# Nanobody variants against a nuclear transport factor 2 family protein

The target was a nuclear transport factor 2 family protein from the Bacteroidota/Chlorobiota group.

Target sequence: MQIDNLKIAQQYYEGWETSNKELLNVSPELKFTSPDGNFSGAKDFFDQCWQFSGVKFQNKIFLSGGENVCVKYNFPLPDGTAKPMVEWLTVKEGTITEIQVFYDKN

Starting nanobody, numbered sequentially along the chain: QVQLQESGGGLVQAGGSLRLSCTVSGRSLRFSVLGWFRQAAGKGREFVAAMIVFLDKTYHTDSVKGRFTISKDSAKNTMYLQMNSLKPEDTAVYYCAHLKYSDDLPDEEIALNWGQGTQVTVSS

Predicted structure:
């Protein structure tokens, strides 16, 4: 049975967009890094970030290879603009174990 | 859990300035959406300004454009509202709020937590 890492990543973003935590297949020991801070563990990640659930990521583009899925998208903002972001997901045995987020704060 | 405490309200003459503070406890500002609302006597709460903290992205209602500035001090876990060129129409109780993210301008329905409010009175 083969695990489709692209599908795992696609379901992760669907989970955000539909406010459905069950679709976010993240490790309890998730490592999360970003320009504004890092989290260790899924509990801390959800405590800090789940307030953004329901977001509709714009123009998602996925590139996958091996354990890695890279996703670029535009994050919508209330003034009608959007912020380009890139996320690097590491998927091991069907579970996202690491997320690294990239964006320019300017 | 999450608590918001406003301070800095008071009486000021038209054309004057005040700076409101909102100190947050129970969570870091960093991955928060924080905002200011105000409520004039006999009216509902209306949106004033907000910040998506991790992006340093701010936005405000048209009536305060150019006069009010929202900012933060992450070391103090505090958000500020600098209010300049105050008008009698700005008289209200000002509330700090922790907000759910929205891609539209905020309204009170997306507030997760409210402060107790601070009175701002602008005399003519």
């Amino acid at each position: 049975m083969q695990i489709d890492n692209l599908k795992i990543a696609q379901q992760y973003y669907e989970g955000w967009e539909t406010s459905n935590k069950e679709l976010l297949n993240v490790s309890p020991e998730l490592k999360f890094t970003s320009p504004d801070g890092n989290f260790s563990g899924a509990k801390d990640f959800f405590d800090q970030c789940w307030q953004f659930s329901g977001v509709k990521f714009q123009n998602k583009i996925f590139l996958s290879g091996g354990e890695n899925v890279c996703v670029k998208y535009n994050f919508p903002l209330p003034d009608g603009t959007a912020k380009p972001m890139v996320e690097w997901l590491t998927v091991k045995e069907g579970t996202i174990t690491e997320i690294q987020v990239f964006y320019d704060k300017n | 859990q999450v608590q918001l405490q406003e301070s800095g309200g008071g009486l000021v003459q038209a054309g004057g300035s005040l700076r409101l503070s909102c100190t947050v406890s129970g969570r870091s500002l960093r991955f928060s959406v924080l905002g200011w609302f105000r409520q004039a006597a006999g009216k509902g709460r209306e949106f004033v300004a907000a910040m998506i903290v991790f992006l340093d992205k701010t936005y405000h209602t048209d009536s305060v454009k150019g006069r009010f500035t929202i900012s933060k001090d992450s070391a103090k876990n505090t958000m500020y509202l600098q209010m300049n060129s105050l008008k009698p129409e700005d008289t209200a109780v000002y509330y700090c709020a922790h907000l759910k993210y929205s891609d539209d301008l905020p309204d009170e329905e997306i507030a997760l937590n409210w402060g107790q409010g601070t009175q701002v009175t602008v005399s003519s």

All structures and outcomes described here were computed predictions, and none was confirmed by experiment.

The first variant, D103L with E109S, was predicted to bind more tightly than the starting nanobody, and both mutations were kept. In CDR3, D103 had packed only against target P76, whereas leucine reached V55, P76, L77 and P78, a nonpolar patch that plausibly suits it better than a carboxylate. Binder K57 lost its salt bridge to target D79. Position 109 made no steady contact, although its effect was not tested separately.

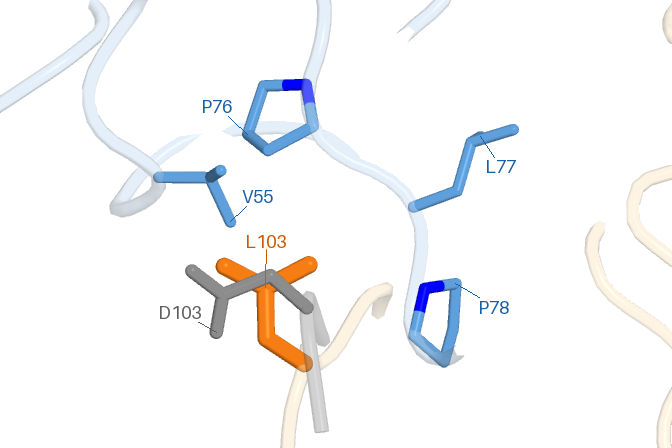
D103L is shown with the old side chain in gray, the new one in orange and target V55, P76, L77 and P78 in blue. Only one of the repeated predictions is pictured each time, with dashes for its possible hydrogen bonds; the text goes by what most predictions agree on, which may be fewer bonds.

With I52P and L55G in CDR2, computed binding fell far below that of the best design so far. Binder I52 had rested on target F52 and P78, and L55 on target F75, K83 and Y103. Neither replacement held a steady contact, and the pose shifted. Besides removing hydrophobic surface, proline and glycine may have changed the shape of the loop.

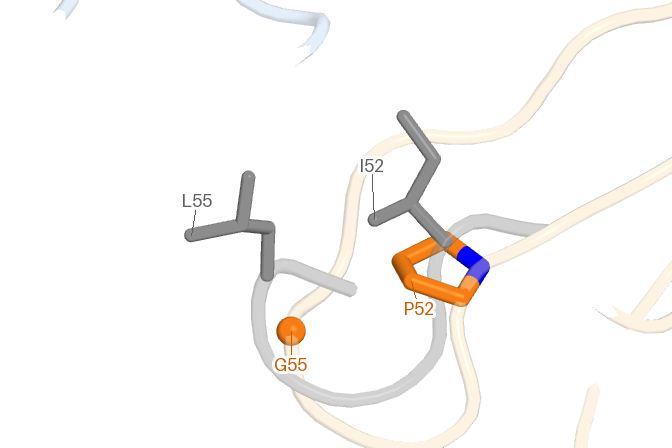
I52P and L55G are shown with the old binder laid onto the new pose.

Pairing F54L in CDR2 with S102N in CDR3 had a negative predicted effect. Phenylalanine had spanned target D36, F52, M85 and Y103, but leucine retained only D36. Position 102 just grazed target P78 in either form, so the lost ring packing seemed the likelier cause.

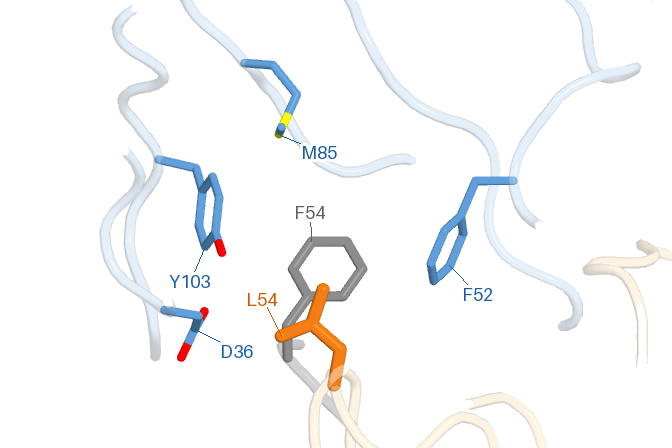
F54L is shown beside target D36, F52, M85 and Y103.

The variant carrying K57G in CDR2 and K100L in CDR3 was predicted to bind more weakly. Glycine gave up the packing of K57 against target L77. Leucine at 100 touched target Q51, but its side chain could not replace the lysine's hydrogen bond to the backbone of target S53. Either loss could have mattered.

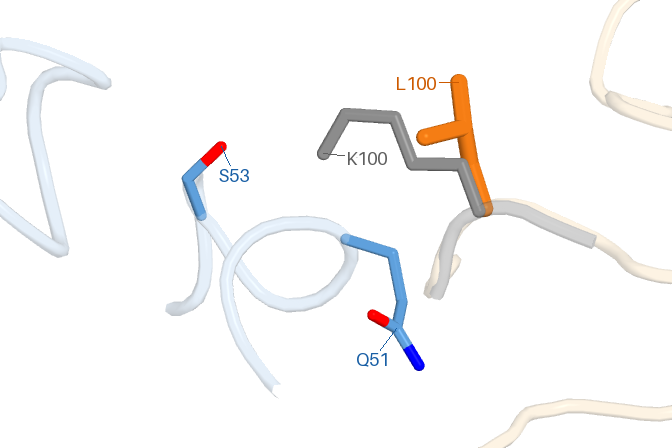
K100L appears with target Q51 and S53.

F54R and L55I together sent computed binding sharply down. Arginine kept only target D36, losing F52, M85 and Y103, while isoleucine kept target K83 but exchanged F75 and Y103 for L77. Despite the nearby aspartate, a positive charge apparently made a poor substitute for a ring among these largely hydrophobic side chains.

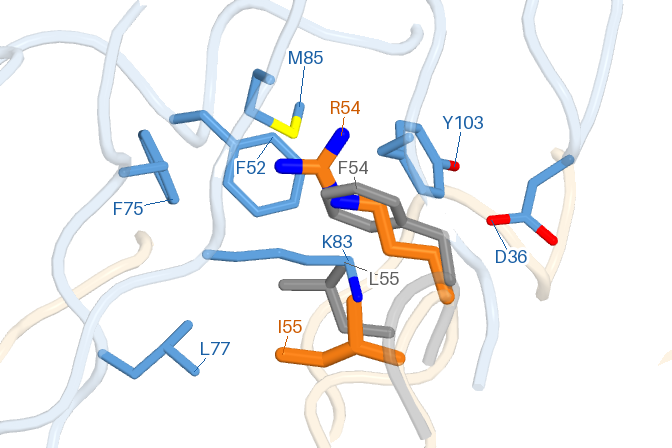
F54R and L55I are drawn among target D36, F52, F75, L77, K83, M85 and Y103.

For R30H and S32T in CDR1, combined with I52F, the predicted effect was negative. Histidine preserved the hydrogen bond to the backbone of target D36 and added packing, threonine stayed at the margin, and the new phenylalanine extended to target L77. Elsewhere, binder L55 lost target F75 and binder Y101 lost target P78. These mixed changes pointed to no single cause.

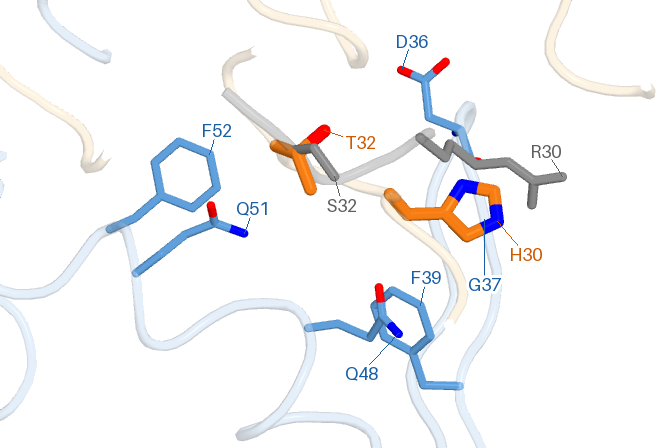
R30H and S32T are shown near target D36, G37, F39, Q48, Q51 and F52.

S32A with E108P raised computed binding, and both mutations were carried forward. Alanine, like serine, only brushed target Q51, and position 108 in CDR3 had no steady contact before or after. Binder R27 traded a hydrogen bond to the backbone of target D47 for one to Q48. The contacts did not explain the gain, though proline might have steadied the loop.

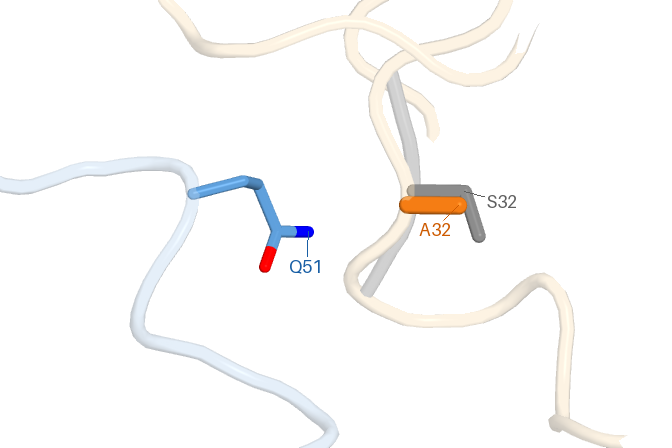
S32A is shown next to target Q51.

The combination of F31V in CDR1 and I52G was predicted to bind much more weakly than the new best design so far. F31 had packed against target D36 and F39 and hydrogen bonded through its backbone to Q51, whereas valine touched only Q48. Glycine lost the isoleucine's contacts with target F52 and P78. Shrinking both side chains probably left the interface poorly filled.

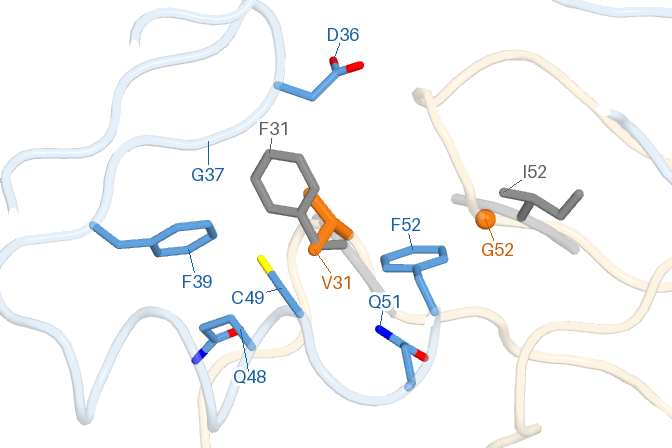
F31V and I52G appear with target D36, G37, F39, Q48, C49, Q51 and F52.

In CDR3, Y101H and L103F had a strongly negative predicted effect. Histidine maintained the tyrosine's hydrogen bonds to the backbone at target Q51 and P76 and most of its packing, but lost V55. Phenylalanine held only target P76 from the patch that leucine had covered, suggesting that shape mattered as well as hydrophobicity.

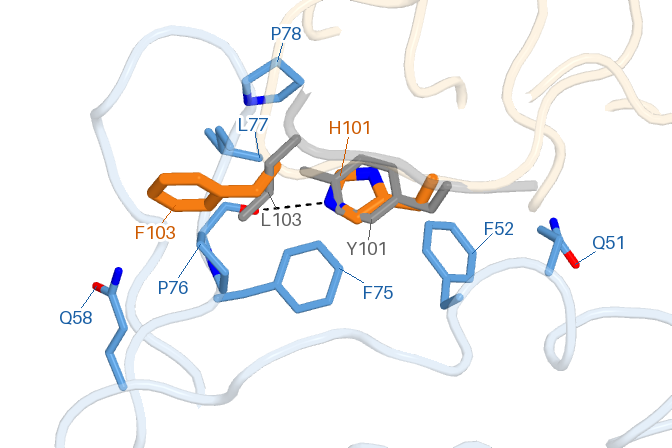
Y101H and L103F are drawn with target Q51, F52, Q58, F75, P76, L77 and P78.

Computed binding for V33I, P108E and I110S went down. In CDR1, isoleucine retained the valine's contact with target F52 and added Q51. Positions 108 and 110 had no steady target contact, yet their CDR3 neighbors Y101 and L103 both lost target P78. An indirect effect on the loop, perhaps from removing the proline, was possible.

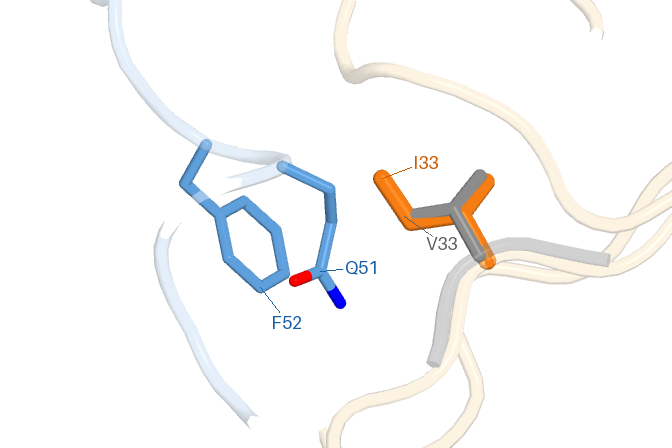
V33I is shown against target Q51 and F52.

When F54L was paired with L103M, the nanobody was predicted to bind far more weakly. Leucine at 54 again lost target F52, M85 and Y103, while methionine kept target P76, L77 and P78 but missed V55. Both mutations conserved nonpolar character, but together they appeared to loosen the fit in separate parts of the site.

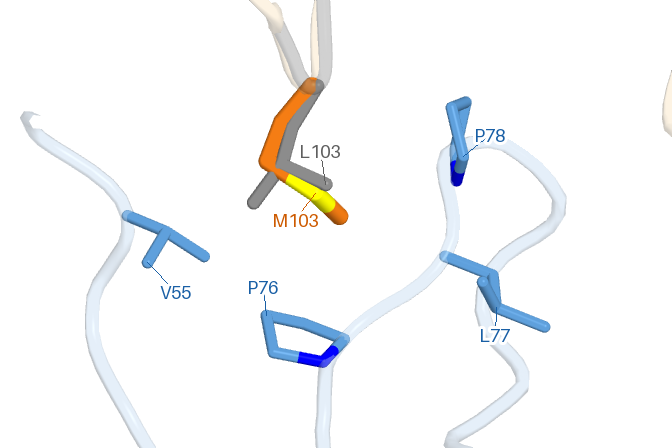
L103M appears beside target V55, P76, L77 and P78.

R30K with L103D lowered computed binding. Lysine lacked the arginine's hydrogen bond to the backbone of target D36, and the restored aspartate only skimmed target P76, L77 and P78. This agreed with a preference for leucine at 103, although the mutations were not separated.

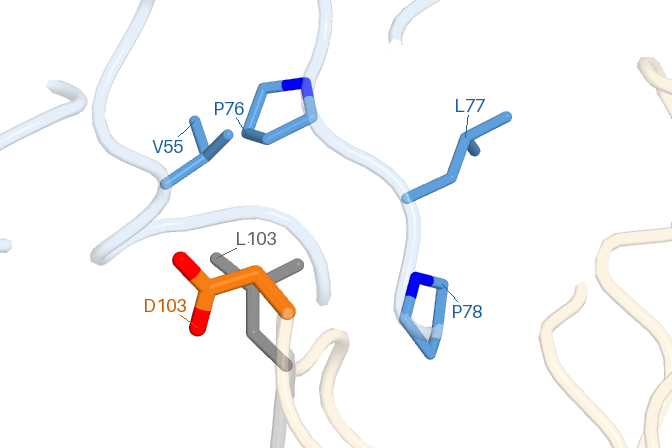
L103D is drawn with target V55, P76, L77 and P78.

The predicted effect of V33Q and S102T was strongly negative. Glutamine lost the valine's packing against target F52, and binder I52 also came away from that ring. Threonine, like serine, made only glancing contact with target P78. A longer, polar side chain at 33 was therefore the more plausible source of the penalty.

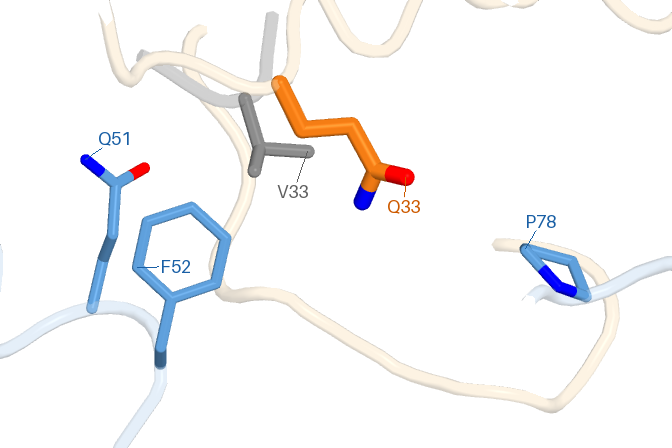
V33Q is shown near target Q51, F52 and P78.

A CDR2 variant with F54M and Y59F was predicted to bind more weakly. Methionine held target D36 and F52 but not M85 or Y103, while position 59 packed against target P78 with or without its hydroxyl. The flexible methionine seemed to replace the broad ring only in part.

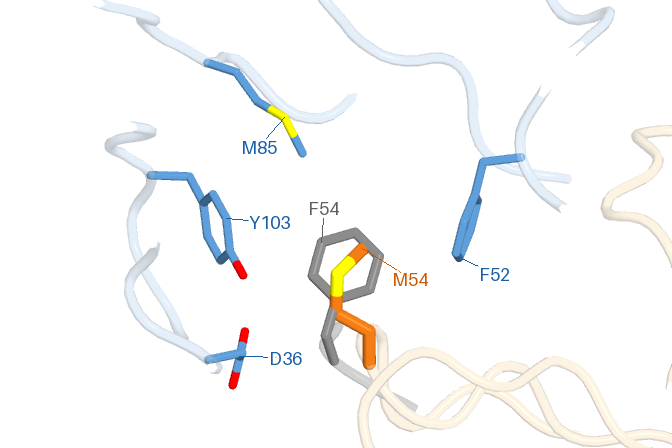
F54M appears among target D36, F52, M85 and Y103.

F31Y with F54P left computed binding essentially unchanged, and neither was kept. Tyrosine preserved the contacts of F31, added packing against target F32, S34 and C49, and hydrogen bonded to S34. Proline lost packing against target M85 and Y103 but formed a backbone hydrogen bond to the latter. The gains may have offset the losses.

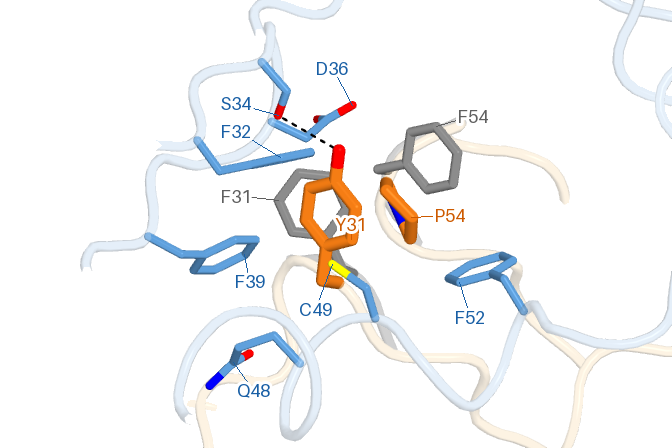
F31Y and F54P are drawn with target F32, S34, D36, F39, Q48, C49 and F52.

Introducing S28I, V33I and L112D gave a negative predicted effect. In CDR1, I28 gained a backbone hydrogen bond to target Q48, but neighboring R27 lost its hydrogen bonds and packing with that residue. I33 still met target F52, and aspartate at 112 in CDR3 gave up a faint contact with target Q51. The disturbance of R27 offered one possible explanation.

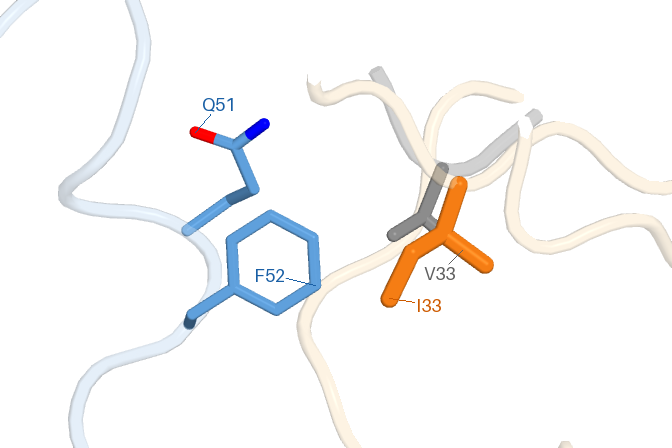
V33I is drawn beside target Q51 and F52.

With F54I and K57D, computed binding went down. Isoleucine, like leucine before it, retained only target D36. Aspartate lost the lysine's contact with target L77 and placed a negative charge at a position that had once paired with target D79, which may have added repulsion.

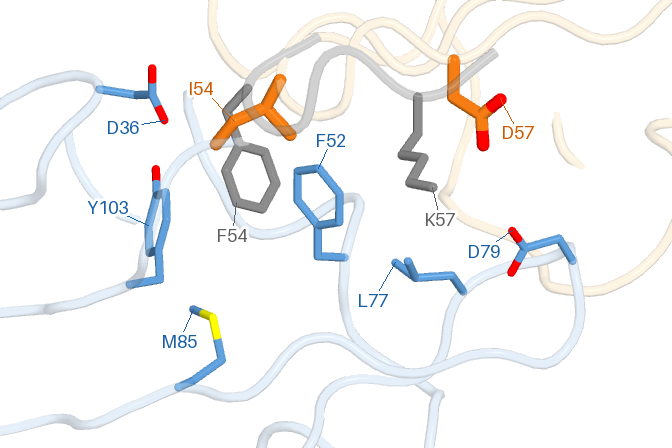
F54I and K57D are shown with target D36, F52, L77, D79, M85 and Y103.

The variant combining V33L, L103E and L112K was predicted to bind much more weakly. Leucine at 33 made a backbone hydrogen bond to target Q51 but no longer packed against F52. Glutamate kept only target P76, and position 112 remained peripheral. Lost nonpolar packing at both 33 and 103 probably contributed.

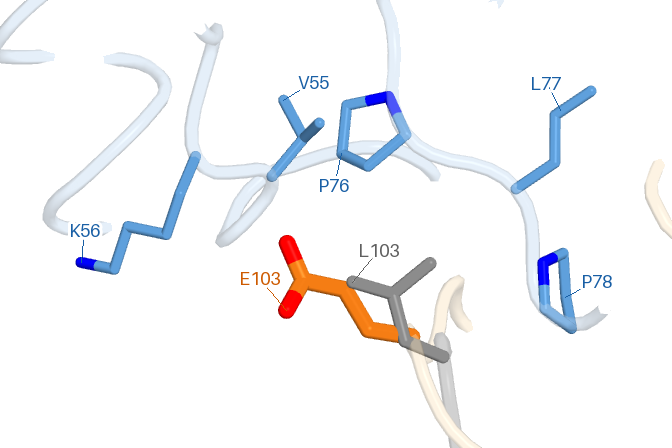
L103E appears with target V55, K56, P76, L77 and P78.

L29I and R30K in CDR1, together with P106S in CDR3, had a positive predicted effect, and all were kept. Positions 29 and 106 had no steady target contact in either form, and lysine lost the hydrogen bond to the backbone of target D36. Binder L55, Y59 and H98 gained contacts with target Y103, D79 and Q51, respectively, while binder I52 lost target F52 and binder L103 lost target V55. The mutated residues' own contacts did not account for the gain, which may have reflected small loop adjustments.

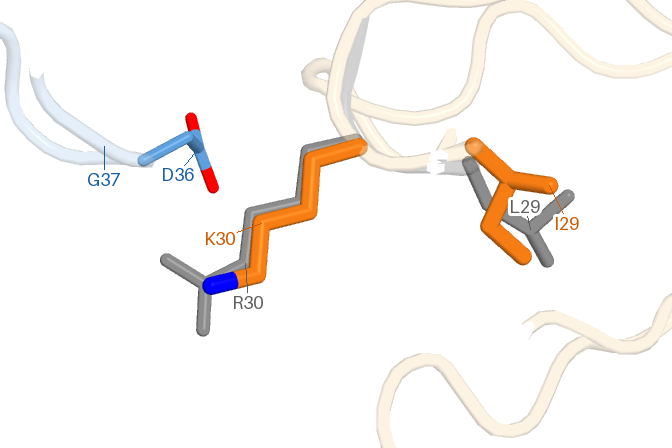
R30K and L29I are shown near target D36 and G37.

This variant was the best design overall. It carried L29I, R30K, S32A, D103L, P106S, E108P and E109S, and was predicted to bind far more tightly than the starting nanobody, with a confidently modelled interface.

Final sequence: QVQLQESGGGLVQAGGSLRLSCTVSGRSIKFAVLGWFRQAAGKGREFVAAMIVFLDKTYHTDSVKGRFTISKDSAKNTMYLQMNSLKPEDTAVYYCAHLKYSLDLSDPSIALNWGQGTQVTVSS

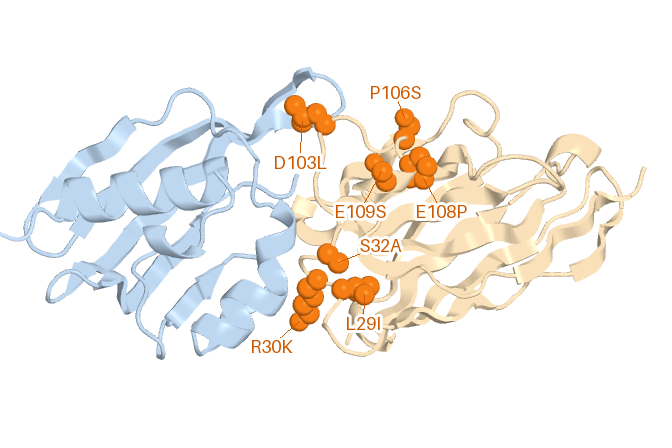
The whole final complex is shown with the target in pale blue, the binder in pale orange and the side chains that differ from the start as orange spheres.

Taken together, the predictions favored closely fitted hydrophobic side chains in all three loops. In CDR1, this meant an aromatic residue at 31 against target D36 and F39, and a compact valine at 33 against target F52. In CDR2, F54 spanned target D36, F52, M85 and Y103, flanked by I52 on target P78 and L55 on target K83 and Y103. In CDR3, Y101 joined aromatic packing to hydrogen bonds with the target backbone, and leucine best suited position 103, beside target P76 and L77. Polar contacts completed the final model, linking binder R27, H98 and K100 to target Q48, Q51 and S53, respectively, and binder D56 to target K105.

The predictions disfavored variants with an acidic residue at 103, a larger side chain at 33, or glycine in place of a contacting CDR2 residue. Replacing F54 accompanied weaker computed binding except when proline came with F31Y. Every improved variant also altered residues with little or no target contact, which made such loop positions reasonable places to explore while preserving the central packing. Because mutations always came in groups, these preferences for individual positions remained inferences.